Shaping a helical minibinder for a strand-and-loop surface

A surface made of β-strands and loops poses a mixed chemical problem: a binder must cover exposed nonpolar side chains without leaving the polar groups among them unpaired. The target here, a translation elongation factor-like protein from a Marinimicrobia bacterium, presents such a surface, with methionine, valine and isoleucine lying near amides and charged groups. All structures and binding effects described below are computed, and none has been measured.

The target sequence, which may be a single domain of the protein: MKEEEIGYVSNFMGNISVVIIEMTSGTLETGDTVHFKGRTTDFSETVSSMQIDHESVDKVKKNDSLGLKVKNKVRKRDKVYKVVD

The starting design, a minibinder of 93 residues: GMSARERELERQLERLKAEAGKVAEKLKRESKDPKLRAVIEELQELHAEVRSFAMLVSFLVTVMFLVGPYLPPELRERYKKVREEEKKYKAEQ

In silico complex, binder last:
């Protein structure tokens, strides 16, 4: 399993389980698998939907700020990787 | 230290934050939807933790994601312009 670092968590809203990710490299599309990794975080999740500024998008790139809903808790500064096989 | 250009960007973002805060207080006061009120309260807690320029940017991104549709269109456009300038500044560093 190979992974590319694509960004980091800038915020997590626990009441609605939404993470804000800052893209620093690469791209991310719906259907991709992301791996969140940090001090207390280590899980993967398939991206089912993404939003930029409250509008649904299918693809994001470097310097985008996106929101997506996750099933597990993350923390600020957790790293985000894309699974690329 | 912060450069003159970075201070100007921070000042513009602080003004946007203040204007968005006024809209959020009005929404909280007028809304009967407990989920919207809870989101606004969580945003207010996040605001209290802002200590740096990077956190200010991240906070405003979060605001736009969660309550952007409730903000005046001109406020959203000003945010987008300042964000594009901030991104250009960081790319030059």
């Amino acid at each position: 399993m190979k992974e590319e670092e694509i960004g980091y968590v800038s915020n997590f809203m626990g009441n609605i389980s939404v993470v804000i990710i800052e893209m620093t490299s690469g791209t991310l599309e719906t259907g991709d698998t992301v791996h969140f990794k940090g001090r207390t975080t280590d899980f993967s999740e398939t991206v089912s939907s993404m939003q930029i500024d409250h509008e649904s998008v299918d693809k994001v790139k470097k310097n985008d700020s996106l929101g997506l809903k996750v099933k597990n808790k993350v923390r600020k500064r957790d790293k985000v990787y894309k699974v690329v096989d | 230290g912060m450069s003159a250009r970075e201070r100007e960007l921070e000042r513009q973002l602080e003004r946007l934050k203040a204007e968005a805060g006024k809209v959020a207080e009005k929404l909280k006061r007028e809304s009967k939807d407990p989920k919207l009120r809870a989101v606004i309260e969580e945003l207010q807690e996040l605001h209290a933790e802002v200590r740096s320029f990077a956190m200010l940017v991240s906070f405003l991104v979060t605001v736009m994601f969660l309550v952007g549709p409730y903000l005046p269109p001109e406020l959203r456009e000003r945010y987008k312009k300042v964000r594009e300038e901030e991104k250009k500044y960081k790319a030059e560093q």

At the outset, the binder's second helix lies against target Met13 and the adjoining loop, its third helix crosses the strands around target Ile20, and its fourth reaches target Ser65. Each candidate is made by editing the current lead, the best binder so far, and is compared with it.

1. F65L, in the third helix, is predicted to be helpful. The old phenylalanine rests against target Val18, Ile20, Gln51 and Gly67, whereas leucine meets target Ile20, Leu66 and Gly67 and keeps the backbone hydrogen bond to target His54. Binder Glu42 also gains a bond to the backbone of target Asn15. The smaller nonpolar side chain may seat more easily on the strands. This candidate becomes the current lead.

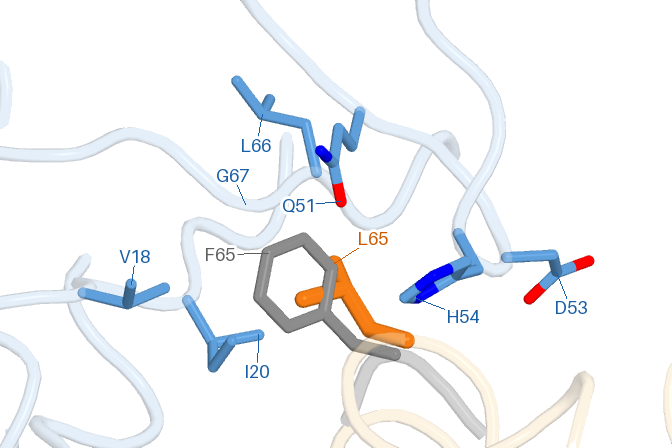
F65L near target Val18, Ile20, Gln51, His54 and Gly67, with the old side chain gray, the new one orange and target residues blue. Dashes in these pictures mark polar contacts in a single prediction; the text follows the consensus of the predictions, so the two can differ.

2. With V61Y, also in the third helix, predicted binding is far weaker. Valine sits against target Ser65, but the tyrosine variant cannot be placed reliably on the target. A plausible inference is that this spot has too little room for an aromatic ring.

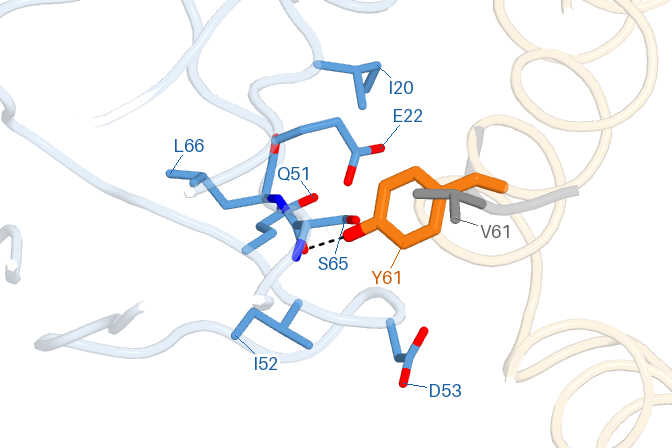
V61Y near target Ile20, Glu22, Gln51 and Ser65.

3. Predicted affinity falls with F53L+A54G+S58A, all in the third helix. Binder Ser58 hydrogen-bonds to target Asn11, while alanine only grazes that residue and target Ser10. Binder positions 53 and 54 make no lasting target contact before or after, though glycine could loosen the helix. The loss cannot be assigned to any one edit.

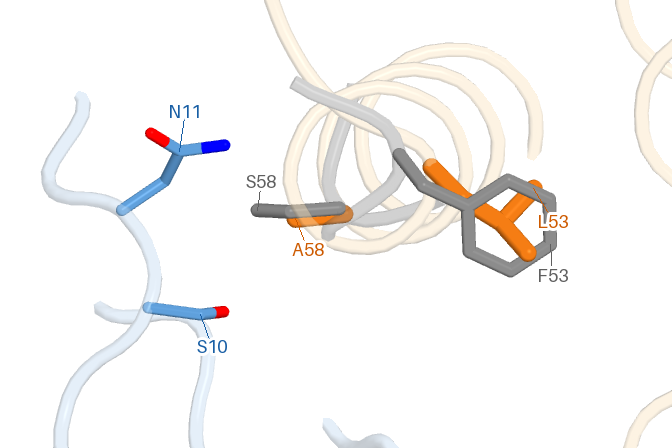
S58A and F53L, shown with target Ser10 and Asn11.

4. V39A, in the second helix, is predicted to be harmful. Valine leans on target Ile16 in the loop, and alanine loses that contact. Binder Leu46 replaces Leu43 against target Met13, and binder Ser58 loses its backbone bond to target Asn11. Trimming the valine probably removes useful nonpolar support at the loop.

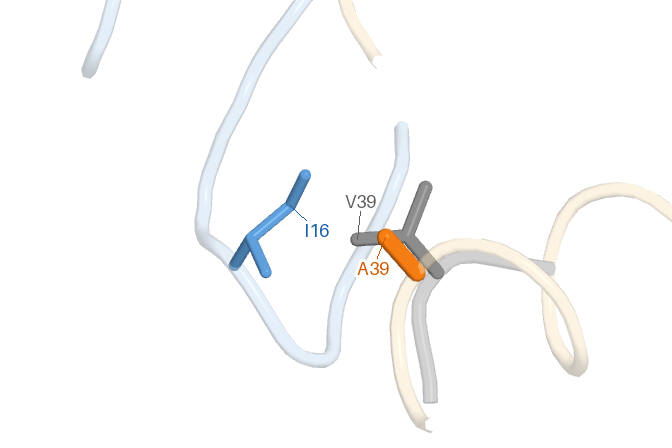
V39A beside target Ile16.

5. The candidate K17R+S58A+V61A is expected to be a stronger binder. Position 17, in the first helix, engages the target in neither form. The two third-helix alanines give up hydrogen bonds to target Asn11 and close contact with target Ser65. Elsewhere, binder Met64 now meets target Asp53, and binder Arg83 and Lys87 reach target Asn63. Smaller side chains may let the helices settle differently, although no edit is isolated. All three are carried forward, so the Ser58 bonds appear dispensable.

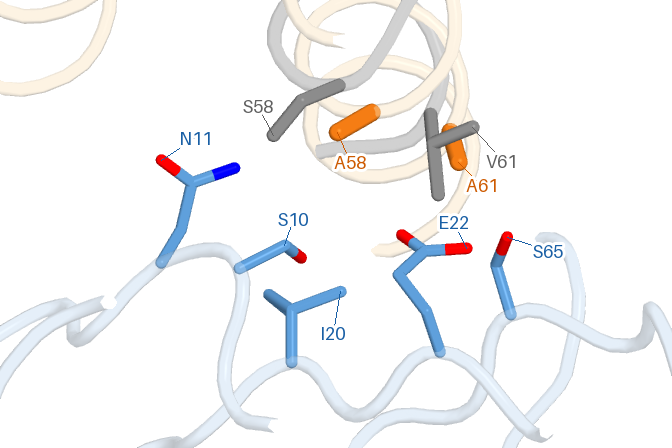
S58A and V61A near target Ser10, Asn11, Glu22 and Ser65.

6. K35E+E49W+A58M makes predicted affinity fall steeply. In the lead's second helix, Lys35 has no stable target partner and Glu49 forms a salt bridge with target Lys76; binder Ala58 skims the strands. The variant has no dependable bound arrangement. Losing the charge pair or adding two bulky side chains could be responsible.

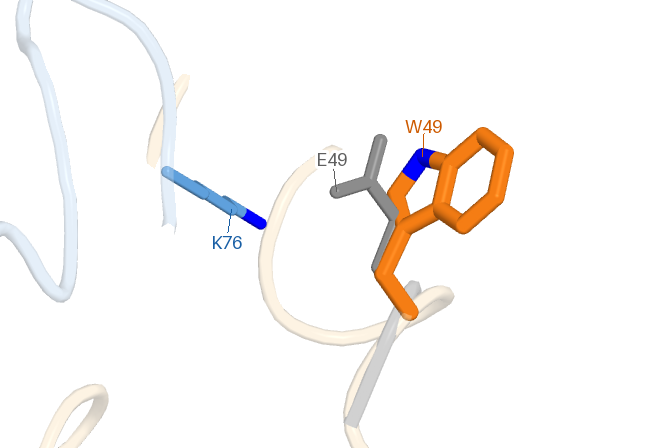
E49W near target Lys76, with the variant laid onto the earlier design's pose.

7. E49K+L65E+K87R is predicted to be very harmful. The binder adopts a different pose. Its Lys49 lies on target Ile20 instead of pairing with target Lys76, and its Glu65 leaves the Ile20 patch for a salt bridge with target Lys69. In the fourth helix, Arg87 loses the lysine's contacts with target Asn63 and Asp64. The new charge pair apparently cannot make up for the combined disruption.

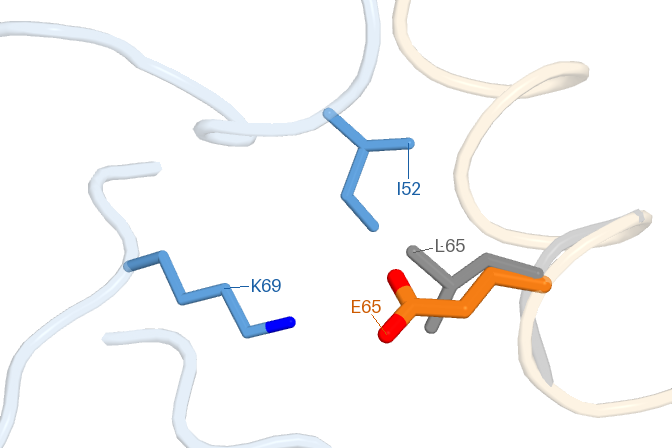
L65E near target Ile52 and Lys69, with the old binder laid onto the new pose.

8. Predicted binding is stronger with E10A+L66P. Position 10, in the first helix, has no regular target contact. In the third helix, proline keeps the leucine's contact with target Met13 but drops target Ile16. Binder Tyr79 and Lys90 newly meet target Asp53 and Asn63, respectively. Proline constrains the backbone and might shift the helices, but the two edits cannot be separated. Both join the current lead.

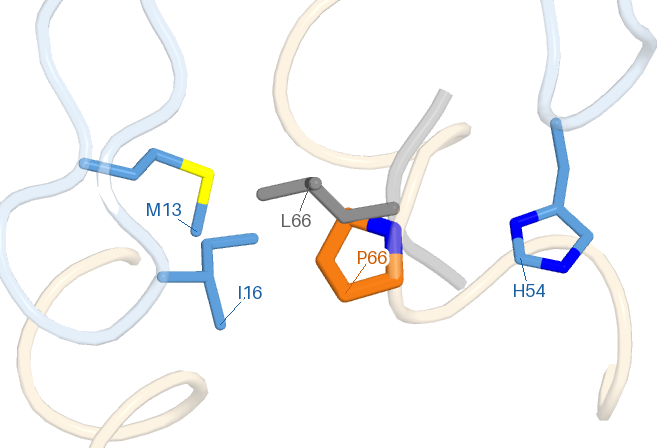
L66P near target Met13, Ile16 and His54.

9. With P66A+Y79W, predicted affinity rises. Where proline pressed on target Met13, alanine just brushes target Met13, Ile16 and His54. In the fourth helix, tryptophan turns the tyrosine's contact with target Asp53 into a hydrogen bond. An indole NH suits a carboxylate, and alanine suits a helix, so either edit could contribute. This candidate takes over as the current lead.

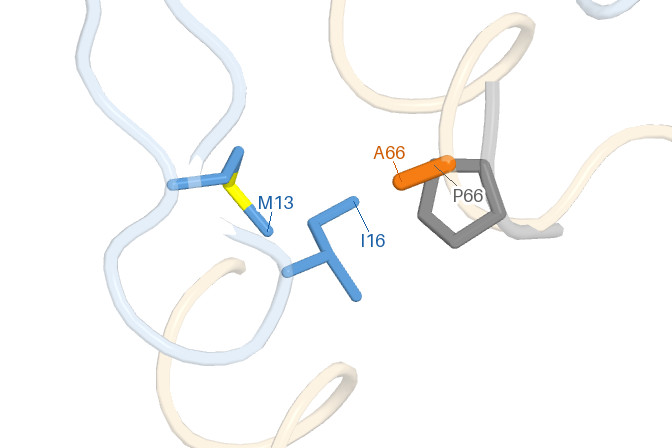
P66A beside target Met13 and Ile16.

10. V39A+P69K is expected to give a much weaker binder. Binder Val39 now touches target Met13, Asn15 and Ile16 only lightly, and alanine again loses Ile16. In the third helix, Lys69 lies against target His54 just as proline did. V39A was unfavorable alone, but these small contact changes do not explain so large a drop.

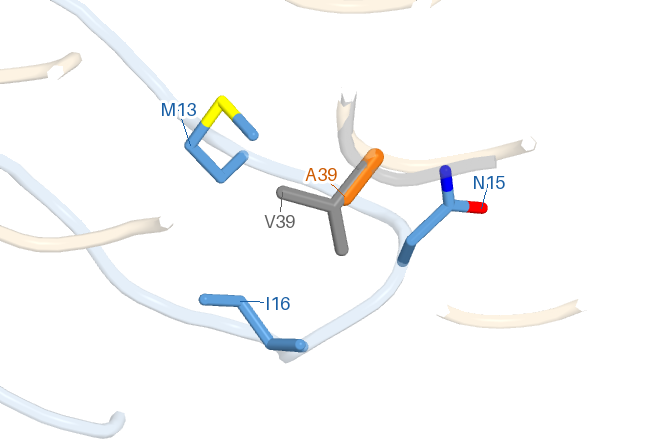
V39A near target Met13, Asn15 and Ile16.

11. For K22E+L65F+K80E, predicted binding is much weaker. Position 22, in the first helix, has no persistent target contact. Phenylalanine at binder position 65 adds target Val18 to the leucine's contacts, yet reverses an edit predicted to help. In the fourth helix, Lys80 pairs with target Glu55, whereas Glu80 brings negative charge close to target Asp53. Repulsion and the larger ring may both count against it.

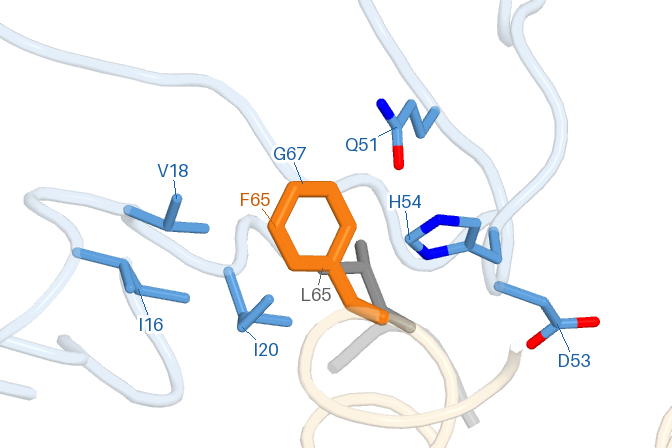
L65F near target Val18, Ile20, Gln51, His54 and Gly67.

12. Predicted affinity falls sharply with E42L+K87V. Binder Glu42, in the second helix, rests on target Met13 and hydrogen-bonds to the backbone of target Gly14 and Asn15, as well as to the Asn15 side chain. Binder Lys87 forms a salt bridge with target Asp64. Nonpolar side chains can supply none of these polar links, which may be why no convincing complex emerges.

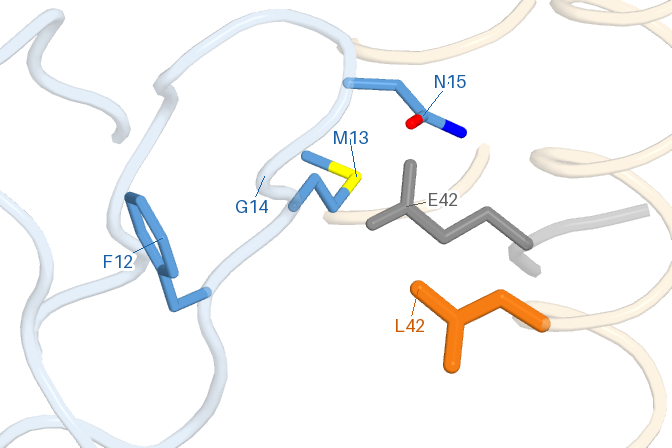
E42L near target Phe12, Met13, Gly14 and Asn15.

13. K35T+W79K+K87H is predicted to be severely harmful. In the lead, Lys35 grazes target Asn15 and Ile16, Trp79 bonds to target Asp53, and Lys87 pairs with target Asp64. The variant's placement is uncertain. Removing the indole and substituting a mostly neutral histidine could undermine the fourth helix's hold on these acidic residues.

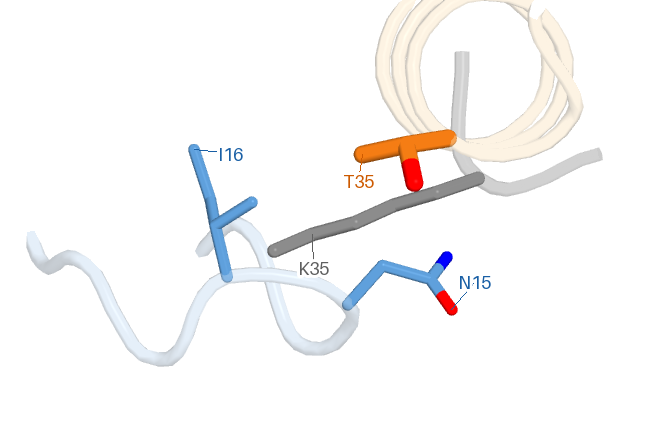
K35T near target Asn15 and Ile16, with the variant laid onto the earlier design's pose.

14. The candidate E42D+L65A is expected to be a far weaker binder. Aspartate, one methylene shorter than glutamate, still bonds to target Asn15 but loses the loop backbone and target Met13. Alanine retains the backbone bond to target His54 but no longer covers target Ile20, Gln51 and Gly67. Reach seems to matter at one or both positions.

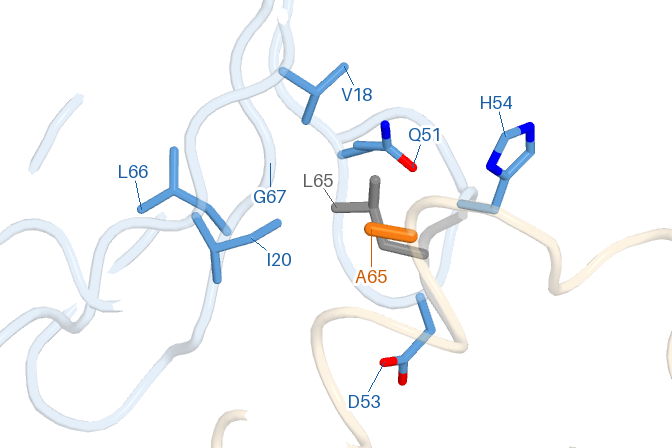
L65A near target Ile20, Gln51, His54 and Gly67.

15. K80R, in the fourth helix, leaves predicted affinity essentially unchanged. Lysine forms a salt bridge with target Glu55, while arginine finds no consistent partner. That bridge therefore seems to contribute little, as is common for charge pairs exposed to water. The current lead keeps Lys80.

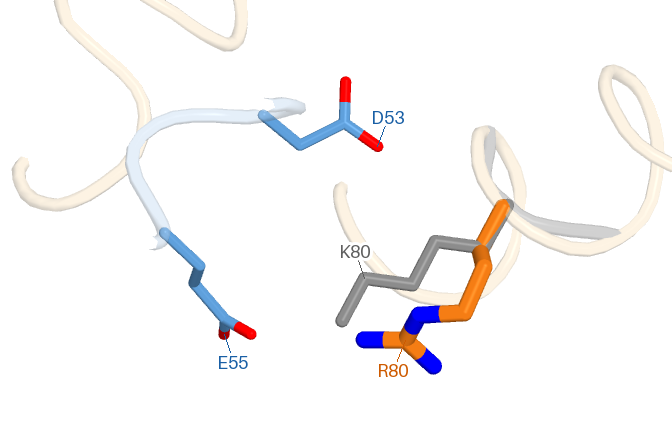
K80R near target Asp53 and Glu55.

16. L46V, in the second helix, is predicted to be harmless but brings no clear gain. Both side chains lie against target Asn11, although binder Lys87 loses its contact with target Asn63. Either aliphatic residue appears adequate here, and the current lead retains Leu46.

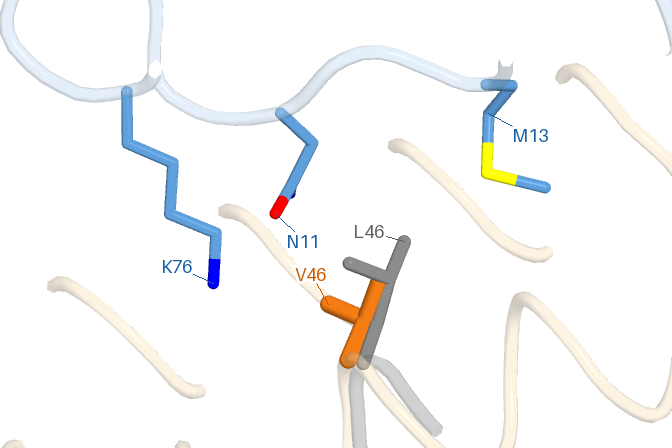
L46V near target Asn11, Met13 and Lys76.

17. With K35S+E42A+M64R, predicted binding is far weaker. The edits replace a light touch on the target loop, the carboxylate that bonds to that loop, and a third-helix methionine lying on target Asp53. No reliable binding geometry results. Losing binder Glu42 is a likely contributor, though the other edits may share the cost.

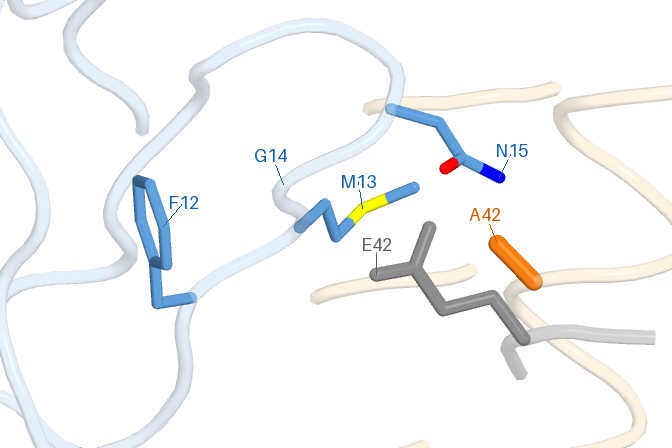
E42A near target Phe12, Met13, Gly14 and Asn15.

18. A38V+L65G causes a large fall in predicted affinity. Binder Ala38, in the second helix, lies at the edge of target Asn15, and binder Leu65 covers the patch around target Ile20. The new contacts cannot be read with confidence. Valine might crowd the loop, while glycine removes the nonpolar cover and may destabilize the third helix.

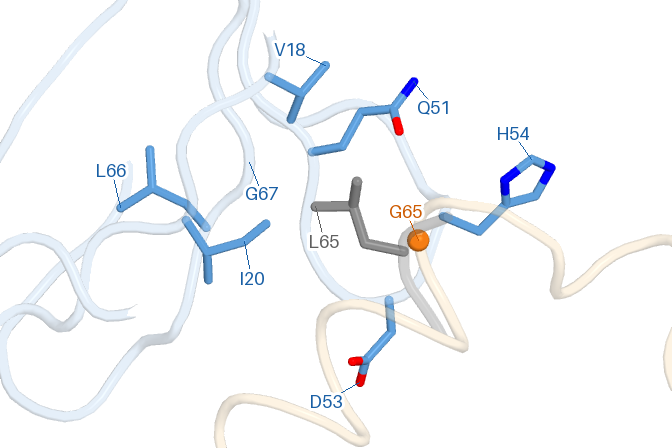
L65G near target Ile20, Gln51, His54 and Gly67.

19. E42K+L43F, at adjacent second-helix positions, is predicted to be highly harmful. Both original residues touch target Met13, and the variant has no well-defined position on the target. Lysine cannot accept the hydrogen bonds that glutamate takes from the loop, and phenylalanine may fit poorly beside the methionine; either could account for the result.

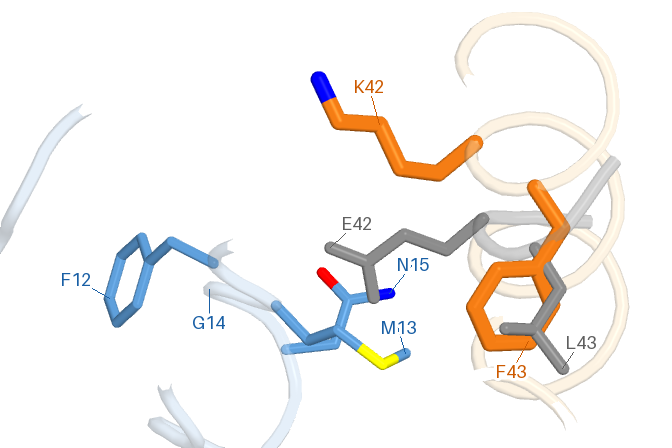
E42K and L43F near target Phe12, Met13, Gly14 and Asn15.

The best design overall is candidate 9, which differs from the start by E10A+K17R+S58A+V61A+F65L+L66A+Y79W. Its predicted binding is far stronger than that of the starting design, and its interface is modelled with confidence.

The final sequence: GMSARERELARQLERLRAEAGKVAEKLKRESKDPKLRAVIEELQELHAEVRSFAMLVAFLATVMLAVGPYLPPELRERWKKVREEEKKYKAEQ

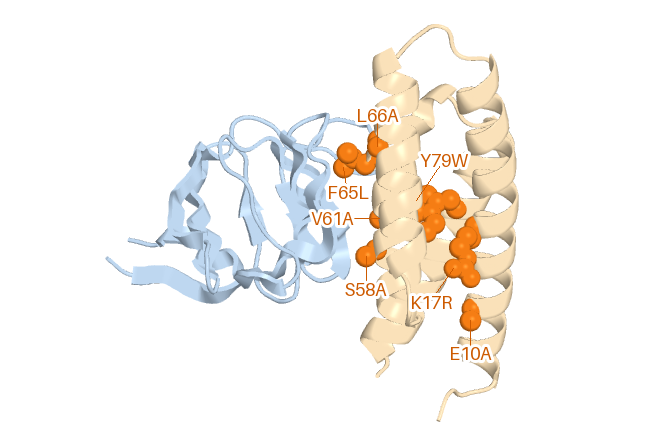
The final complex, with the target pale blue, the binder pale orange and side chains that differ from the start as orange spheres.

For this target, the predictions favor a medium-sized aliphatic side chain over the strands and a long hydrogen-bond acceptor at the loop. Binder Leu65 supplies the first, covering target Ile20, Gln51 and Gly67, and outperforms phenylalanine in a direct comparison. Binder Glu42 supplies the second, at target Gly14 and Asn15. Every candidate replacing either fares much worse, although each carries other edits too. Binder Leu43 and Thr62 add cover for target Met13, and valine is preferred to alanine at binder position 39.

Around this center, the favored design matches polar groups: binder Glu49 with target Lys76, binder Trp79 with target Asp53, binder Arg83 with target Asn63 and Ser65, and binder Lys87 with target Asp64. Their separate contributions remain untested. Alanine is accommodated at binder positions 58, 61 and 66, valine at 46 and arginine at 80. The predictions argue against tyrosine at binder position 61 and, less directly, against shortening or removing the carboxylate at 42, placing a charged or tiny residue at 65, and bringing negative charge close to target Asp53.